Student: The target is a JAB domain-containing protein from Bacillaceae, and the binder is an 80-residue minibinder. These are the sequences.
Target: MKELLFNLPDGRTLFIREPAIQKMLGYQQSNENDCEAGGILIGRILIENNHFIIDEVSEPYPTDTRKRHRFIRSQKGHQEYFNALWEEYEGRCFYLGEWHTHPEKVPLPSTVDRRGWRENLSLLYETDSLFFIIVGTEKIKVWYGKCGTGEIACMEGGWENERKTSKKTI
Starting binder: MTRTDDEVIVRIPADKLRGVRLSEVLVRAFPDPDDPRYRVAYIAAGPFNRYVVALRLLPGFEPSARFDENGDLIVRLVRA

The predicted pose of the binder on its target:
Amino acid sequence: MKELLFNLPDGRTLFIREPAIQKMLGYQQSNENDCEAGGILIGRILIENNHFIIDEVSEPYPTDTRKRHRFIRSQKGHQEYFNALWEEYEGRCFYLGEWHTHPEKVPLPSTVDRRGWRENLSLLYETDSLFFIIVGTEKIKVWYGKCGTGEIACMEGGWENERKTSKKTI
Amino acid sequence: MTRTDDEVIVRIPADKLRGVRLSEVLVRAFPDPDDPRYRVAYIAAGPFNRYVVALRLLPGFEPSARFDENGDLIVRLVRA
């Protein structure tokens, strides 16, 4: 049970809320025959400092393709999920990227993953950044992608700074 | 875009809309959190709101949308 914090190269932060983390962890490929899972990332961009918060993730739909080493997201279910949240948040939520699982302990993107990420980053979005999450069996890794340029970097972090958080709440 | 007190027309060029279908166009207005007299109207097109235009309007505008002969998206907002 934890919220995760990652640092962007430009000094902004990405914060992933616990409910979103727990949904993704529920699909970890812990067993030999578990298929990849994935979805989209939805959240907020804070007005005052442009930090990012991932509040929600979608989960696999029957129309998605799920294999041991391959996840292909179909648009329909995930689009309907996004539209419902966008309505609920009165237009104040953003598509922030995508996630999927890998069967290895500490995940790395495949050539197919990297190609898909670059294609995704070539589209126009409300945000200047997308995030790409791979959930391994022992570690969650996050990549930052800059819209327009297509630059991709692995992000450092993956844990909450307990001392800072405790002091700020009081 | 053209705009009067009772009508707003937004033209979105076809080259911004590659592969977008009319069913992927959303036009919605929500209360402006900073000023309750107004609405923020969103014209969103494409998967996950890939192309978005936001407008501040008085309440009561009704949307319509169509593609013209050049493939441009024409969104018309009219207040009765």
What kind of protein is the target, and where does the binder sit?

Tutor: JAB domains are best known from metal-dependent enzymes that cut ubiquitin-like proteins off their partners. The binder lies along one target helix, touching Q75, H78, Q79, F82, W86 and E87, and reaches the neighbouring strand residues I40 and Y95. It also meets two loops, one around E90 and G91, the other running from L123 to E126. So the site mixes greasy, aromatic surface with acidic residues and exposed loop backbone.

Student: Which binder residues meet it at the start?

Tutor: On strand 3, L26, R28 and F30 line up against target W86, with R28 also forming a salt bridge to E87. Y42, on strand 4, touches W86 and G91. In the following loop, F48 fills a pocket made by I40, H78, Q79, F82 and Y95, while N49 and R50 sit beside it. V52, on strand 5, meets E126. Every structure and every outcome we discuss is a computer prediction, not a measurement.

Student: Round 1 is L26I/R28N, two substitutions on strand 3. What is at stake?

Tutor: L26 rests on target W86; R28 covers W86 and pairs with E87. With both changed, predicted binding is weaker, so the starting design remains the baseline. I26 hardly reaches W86 or N83, and N28 keeps W86 but not the salt bridge. Asparagine has no charge to offer E87, which probably contributes, though the two changes are not separated.

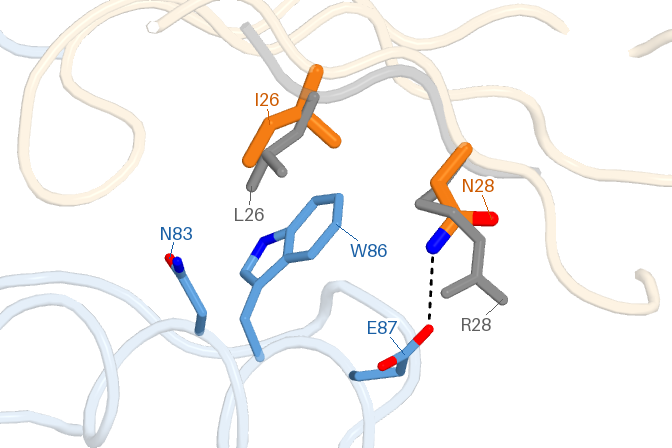
L26I and R28N near target residues N83, W86 and E87, with the old side chains gray, the new ones orange and the target blue. Each close-up shows one of several predicted models, with close polar atoms joined by dashes; the text goes by what most predictions agree on, which may be fewer bonds.

Student: Round 2 is V52A/F67I. V52 is on strand 5 and F67 on strand 6. Do both touch the target?

Tutor: Only V52 does, against E126; F67 has no lasting contact. The pair is a better predicted binder, and both substitutions enter the baseline. A52 still meets E126. Nearby, the R50 side chain now hydrogen-bonds to the backbone of target L124 instead of lying against that residue. These modest shifts don't fully explain the gain, nor show which substitution matters.

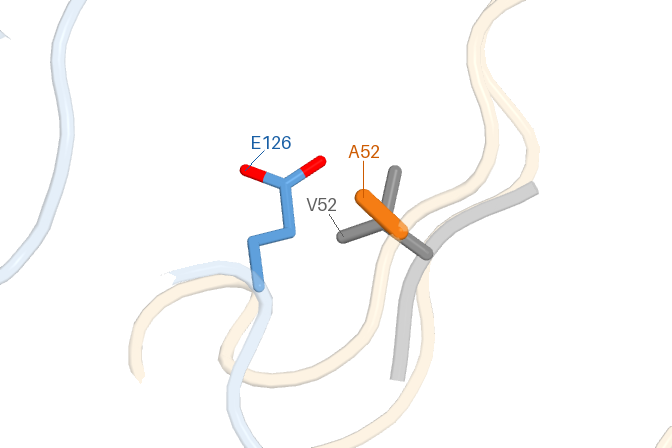
V52A beside target residue E126.

Student: Round 3 is F48W/R50Y, both in the loop before strand 5. What do F48 and R50 do in the new baseline?

Tutor: F48 fills its pocket, and its backbone hydrogen-bonds to target Q79. R50 touches L123 and Y125, its side chain bonds to the L124 backbone, and its own backbone pairs with that of E126. Computed binding goes down sharply, so the baseline stands. W48 still touches the whole pocket but loses the Q79 bond, Y50 loses the side-chain bond to L124, and the binder shifts in its pose. Tryptophan's extra bulk may be part of the trouble.

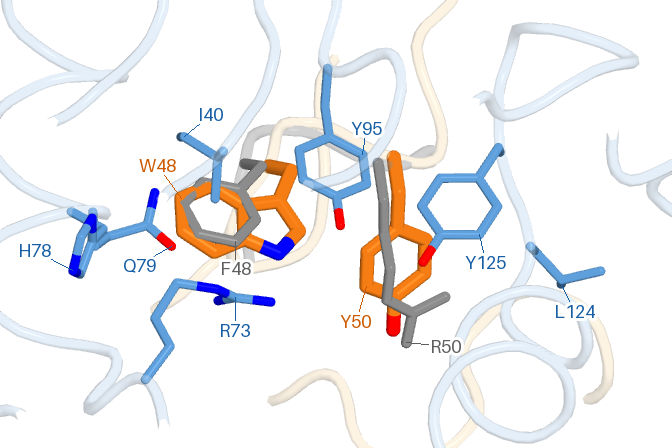
F48W and R50Y near target residues I40, R73, H78, Q79, Y95, L124 and Y125.

Student: Round 4 returns to strand 3 with R28K/F30R. What would be replaced?

Tutor: R28 provides the E87 salt bridge and cover for W86, while F30 lies against W86, E87 and E90. Together the substitutions are predicted to be strongly deleterious, and neither is kept. The model finds no dependable placement for the variant, so its contacts can't be read. Lysine keeps the positive charge at 28; R30 puts a charge where a greasy ring was, a plausible but unproven cause.

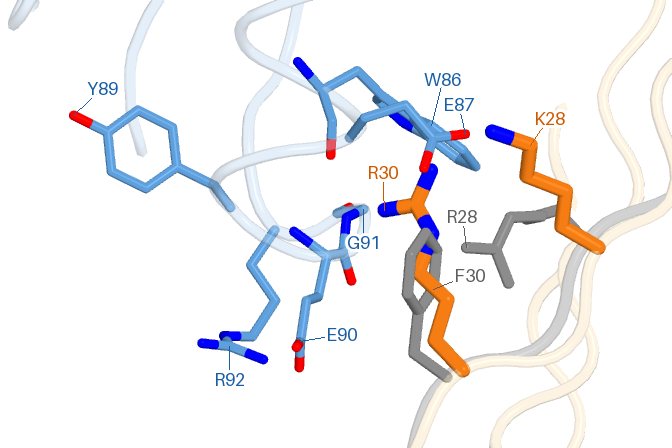
F30R and R28K, laid onto the earlier design's pose, near target residues W86, E87, Y89, E90, G91 and R92.

Student: Round 5 is F48L/Y51D. Y51 opens strand 5; what does it touch?

Tutor: It rests on target L124, while F48 occupies the pocket around F82 and Y95. This variant is a much poorer predicted binder, and the baseline is unchanged. Again no trustworthy pose emerges. Leucine is greasy but lacks an aromatic ring, and aspartate sets a charge beside a greasy leucine; either could hurt.

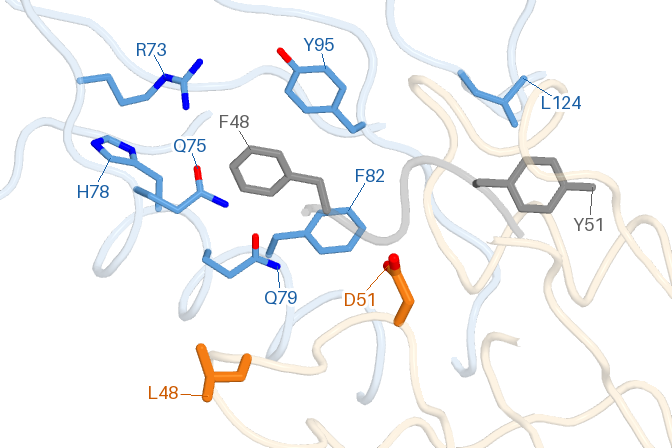
F48L and Y51D, laid onto the earlier design's pose, near target residues R73, Q75, H78, Q79, F82, Y95 and L124.

Student: Round 6 is K16M/A52N, one substitution in a loop and one on strand 5. What are the old contacts?

Tutor: K16 lies against target L124, and A52 against E126. Predicted binding is weaker, though not drastically, and A52 and K16 both stay. M16 keeps its hold on L124, whereas N52 has almost no contact with E126. That points towards position 52, where a larger, polar side chain may fit less well, but the pair leaves this open.

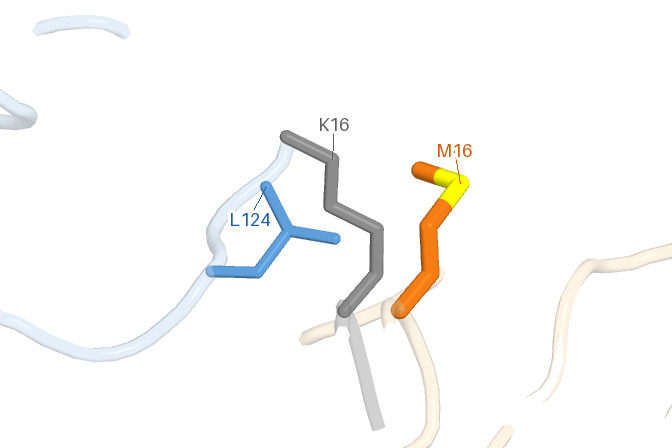
K16M beside target residue L124.

Student: Round 7 is K16G/F30V. Both old residues touch the target, don't they?

Tutor: Yes: K16 meets L124, and F30 meets W86, E87 and E90. Computed binding falls by a wide margin, leaving the baseline as it was. The predicted placement is too uncertain to give contacts. Both new side chains are smaller, and valine has no ring to set against W86, so lost surface is a likely factor.

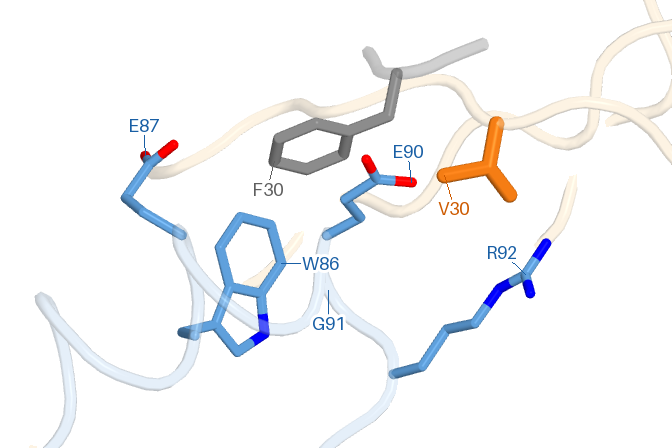
F30V near target residues W86, E87, E90, G91 and R92.

Student: Round 8 is F30Y/F48M. One keeps an aromatic ring and the other doesn't. What do the phenylalanines hold?

Tutor: F30 holds the W86, E87 and E90 patch, and F48 the pocket from I40 to Y95. The double substitution is predicted to be highly deleterious, so both phenylalanines remain. With no reliable pose, the blame can't be divided. Tyrosine adds a polar hydroxyl at 30, and methionine gives up the ring at 48.

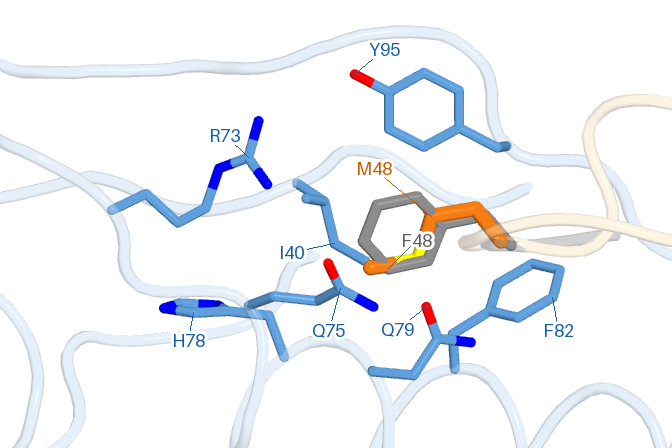
F48M near target residues I40, R73, Q75, H78, Q79, F82 and Y95.

Student: Round 9 is F30M/N49S. What does N49 contribute?

Tutor: N49, in the loop, sits against target F82, while F30 covers W86 and its acidic neighbours. The result is far weaker predicted binding, and the baseline carries on. The model can't place this variant with confidence either. Methionine is greasy but not aromatic, so grease alone may not be enough at 30; serine is also smaller than asparagine.

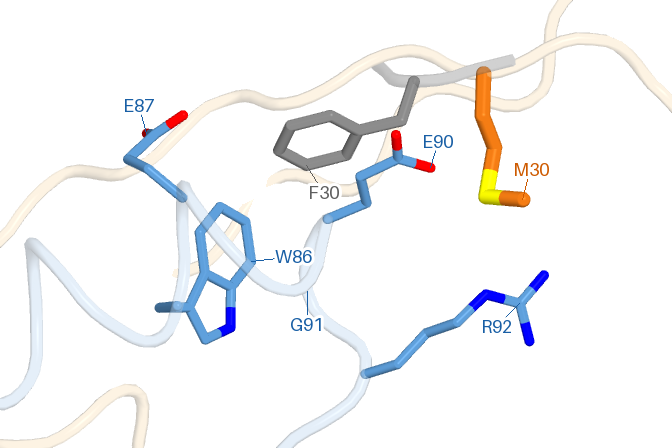
F30M near target residues W86, E87, E90, G91 and R92.

Student: Round 10 is F48K/N49I, side by side in the loop. What is there before?

Tutor: F48 is in its largely aromatic pocket with the backbone bond to Q79, and N49 is against F82. Predicted binding drops heavily, and neither substitution is adopted. No firm pose is left to inspect. Lysine would bring a charge into a pocket lined by F82 and Y95, a probable penalty, while the part played by I49 is unknown.

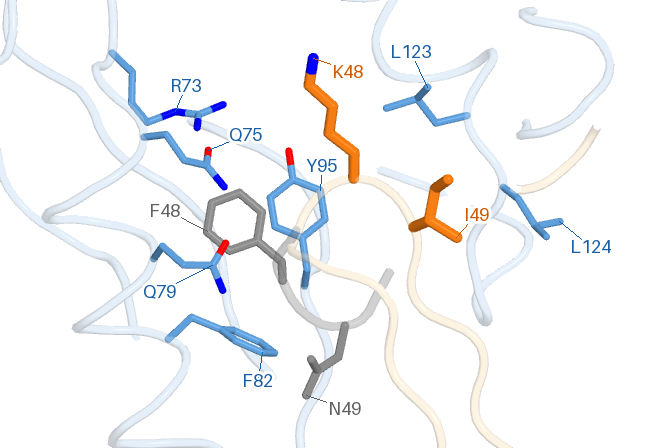
F48K and N49I, laid onto the earlier design's pose, near target residues R73, Q75, Q79, F82, Y95, L123 and L124.

Student: Round 11 is R50K/Y51P, where the loop runs into strand 5. What do R50 and Y51 supply?

Tutor: R50 supplies contacts with L123 and Y125 and hydrogen bonds to the L124 and E126 backbones; Y51 supplies cover for L124. The variant is a far poorer predicted binder, so R50 and Y51 stay. Its pose is unresolved. Proline lacks the backbone N–H that strands normally use, so it may disturb strand 5, but K50 could share the blame.

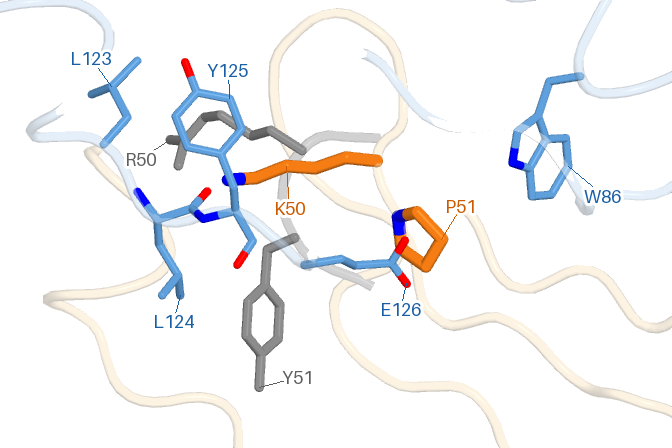
R50K and Y51P, laid onto the earlier design's pose, near target residues W86, L123, L124, Y125 and E126.

Student: Round 12 is F30K/F48V. What is being exchanged?

Tutor: Two aromatic anchors: F30 on W86, E87 and E90, and F48 in the pocket around F82 and Y95. This is predicted to be severely deleterious, and the baseline holds. The modelled interface is not dependable. K30 could attract the nearby acids, yet that evidently doesn't rescue the pair; losing both rings is the simplest reading.

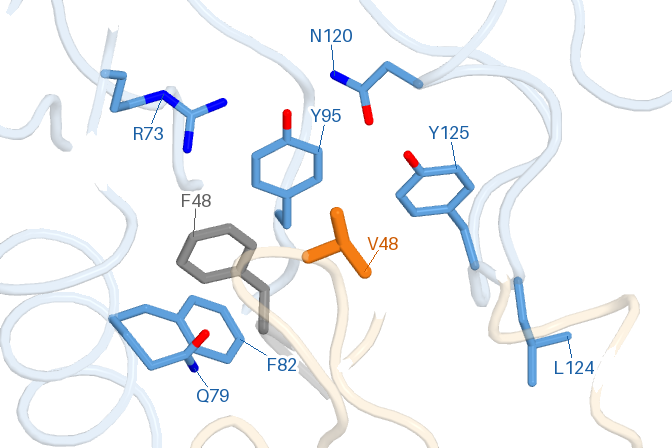
F48V near target residues R73, Q79, F82, Y95, N120, L124 and Y125.

Student: Round 13 is K16I/R50I, so two positive charges become isoleucines. What did they touch?

Tutor: K16 touches L124. R50 touches L123 and Y125 and bonds to the backbones of L124 and E126. Computed binding goes down by a large amount, and both charged residues are retained. I16 has no lasting contact. I50 covers L123, L124 and Y125 but forms neither hydrogen bond. Its side chain can't make one, which suggests that greasy contact doesn't replace arginine's polar role.

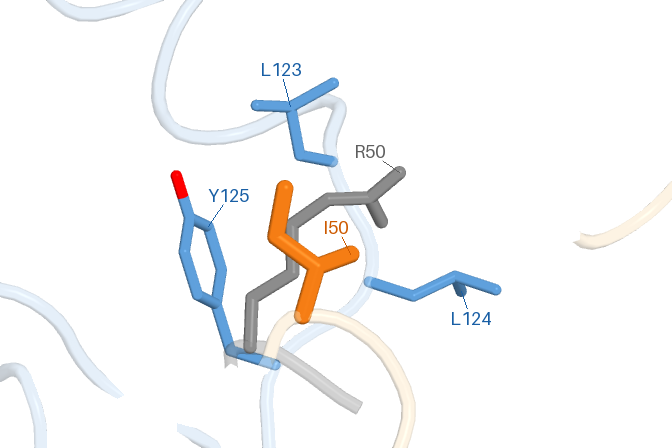
R50I near target residues L123, L124 and Y125.

Student: Round 14 is L26E/F30Y, both on strand 3. What is the starting point?

Tutor: L26 touches W86, and F30 touches W86, E87 and E90. Predicted binding is much weaker, so L26 and F30 stay. E26 finds no steady partner. Y30 gains a hydrogen bond to E87 and stays near E90 but leaves W86, which R28 also loses, though N49 picks it up. The new bond apparently doesn't repay the lost cover on W86.

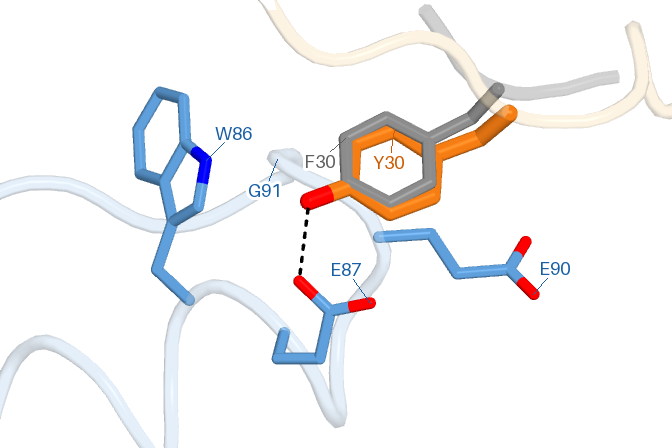
F30Y near target residues W86, E87, E90 and G91.

Student: Round 15 is R18Q/L26H. Does R18 do anything at the interface?

Tutor: Not steadily; it sits in a loop without a lasting contact, while L26 lies on W86. Together they give stronger predicted binding, and both join V52A/F67I in the baseline. The Q18 side chain hydrogen-bonds to the backbones of S122 and L124 and touches L123. H26 has only a faint contact with W86, and the backbone of A52 now bonds to E126. Glutamine's polar side chain suits exposed backbone, so Q18 is the likelier source of the gain, though not a proven one.

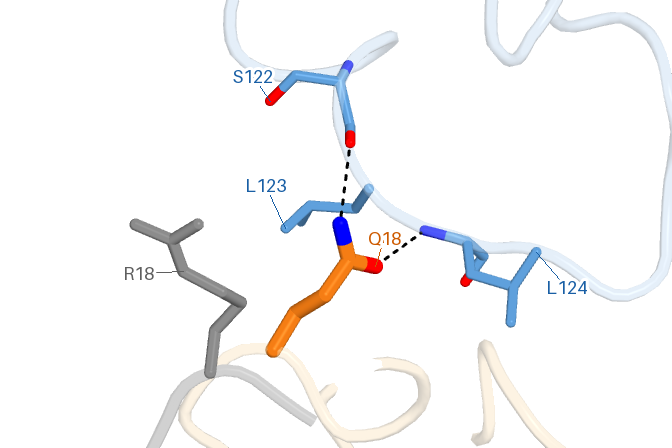
R18Q near target residues S122, L123 and L124.

Student: Round 16 is D15S/F48Y. What do D15 and F48 touch now?

Tutor: D15 touches nothing steadily. F48 fills its pocket, now including Q75, and keeps the backbone bond to Q79. The pair is predicted to be neutral, so the baseline is left as it is. S15 is also without contact. Y48 keeps the Q79 bond and most of the pocket and adds a hydrogen bond to R73, while P47 takes over Q75. Tyrosine retains the aromatic ring, which may be why it is tolerated.

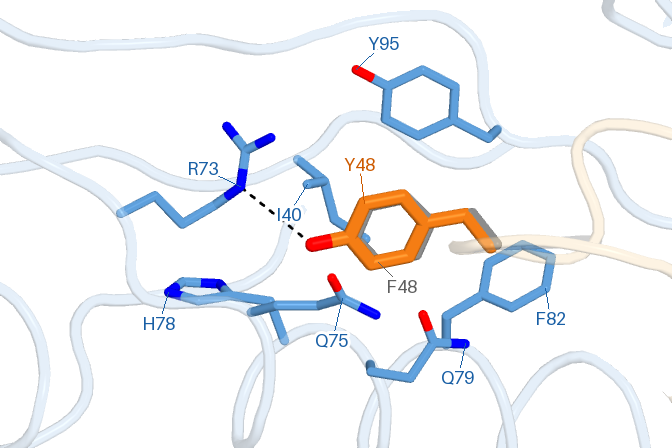
F48Y near target residues I40, R73, Q75, H78, Q79, F82 and Y95.

Student: Round 17 is F30V/Y51I. Which contacts are involved?

Tutor: F30 covers W86, E87 and E90, and Y51 covers L124. Again the computed change is large and unfavourable, and neither substitution is taken up. No settled pose supports a contact-by-contact account. Both replacements are greasy but ringless, so the loss of aromatic surface is a reasonable suspicion.

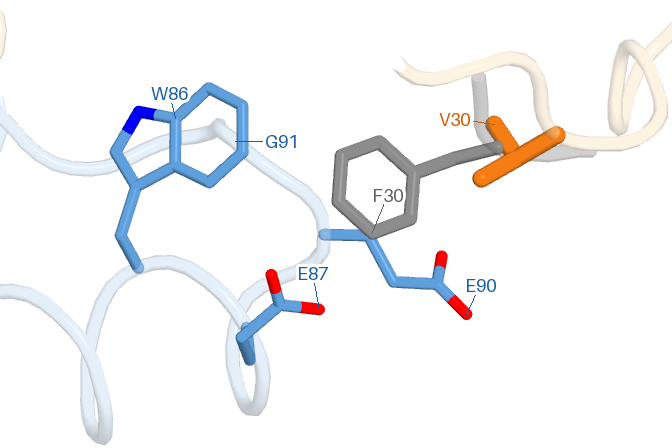
F30V near target residues W86, E87, E90 and G91.

Student: Round 18 is R28E/R50K. One reverses a charge and the other keeps it. What do the arginines do?

Tutor: R28 covers W86 and pairs with E87; R50 touches L123 and Y125 and bonds to the L124 and E126 backbones. The double substitution makes a much poorer predicted binder, and the baseline keeps both arginines. E28 still touches W86 but places like charge near E87, which should repel. K50 keeps Y125 and the E126 bond but loses L123 and the bond to L124.

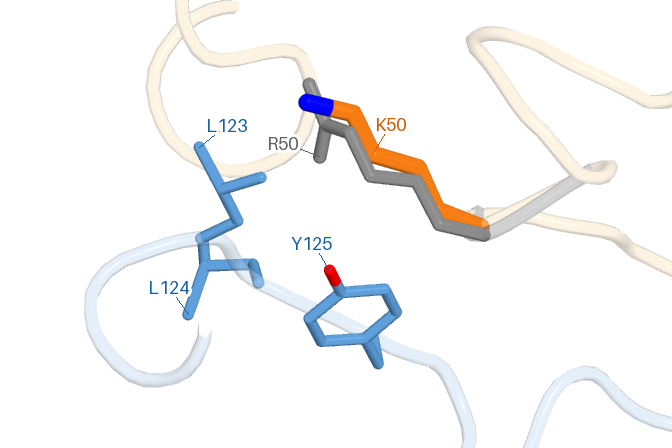
R50K near target residues L123, L124 and Y125.

Student: So which design ends up best?

Tutor: The baseline from round 15, carrying R18Q, L26H, V52A and F67I. It is a far better predicted binder than the starting design, with a confidently modelled interface.
Final binder: MTRTDDEVIVRIPADKLQGVRLSEVHVRAFPDPDDPRYRVAYIAAGPFNRYAVALRLLPGFEPSARIDENGDLIVRLVRA

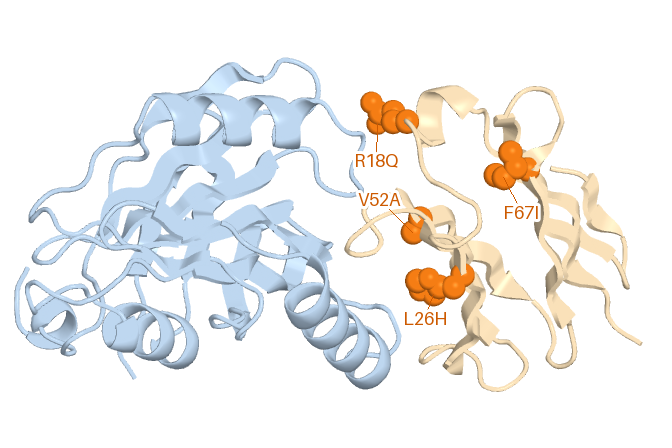
The whole final complex, with the target pale blue, the binder pale orange and the side chains that differ from the start shown as orange spheres.

Student: What, then, does this target want from a binder?

Tutor: The predictions favor two aromatic anchors. At 30, facing W86, E87 and E90, phenylalanine is best: arginine, lysine, valine, methionine and tyrosine all appear in much weaker variants, though always with a second substitution. At 48, the pocket around F82 and Y95 favors a ring of the right size. Phenylalanine and tyrosine serve about equally, while tryptophan, leucine, methionine, valine and lysine all come with heavy losses, again in pairs.

Student: And the polar positions?

Tutor: Position 28 favors arginine, which covers W86 and pairs with E87; avoid a negative charge there. Lysine is untested apart from F30R. Position 50 also favors arginine, since lysine, isoleucine and tyrosine all accompany large losses. Q18 looks valuable for reaching the loop backbone at S122 and L124. Keep Y51 and K16 against L124, N49 against F82, and small A52 beside E126, with less certainty because their replacements also came in pairs. Position 26 seems more forgiving, as histidine is carried in the best design, but isoleucine and glutamate appear only in weaker variants. Overall, the predictions favor rings on the greasy patches, positive charge near E87, and side chains that can hydrogen-bond to the L123–E126 loop.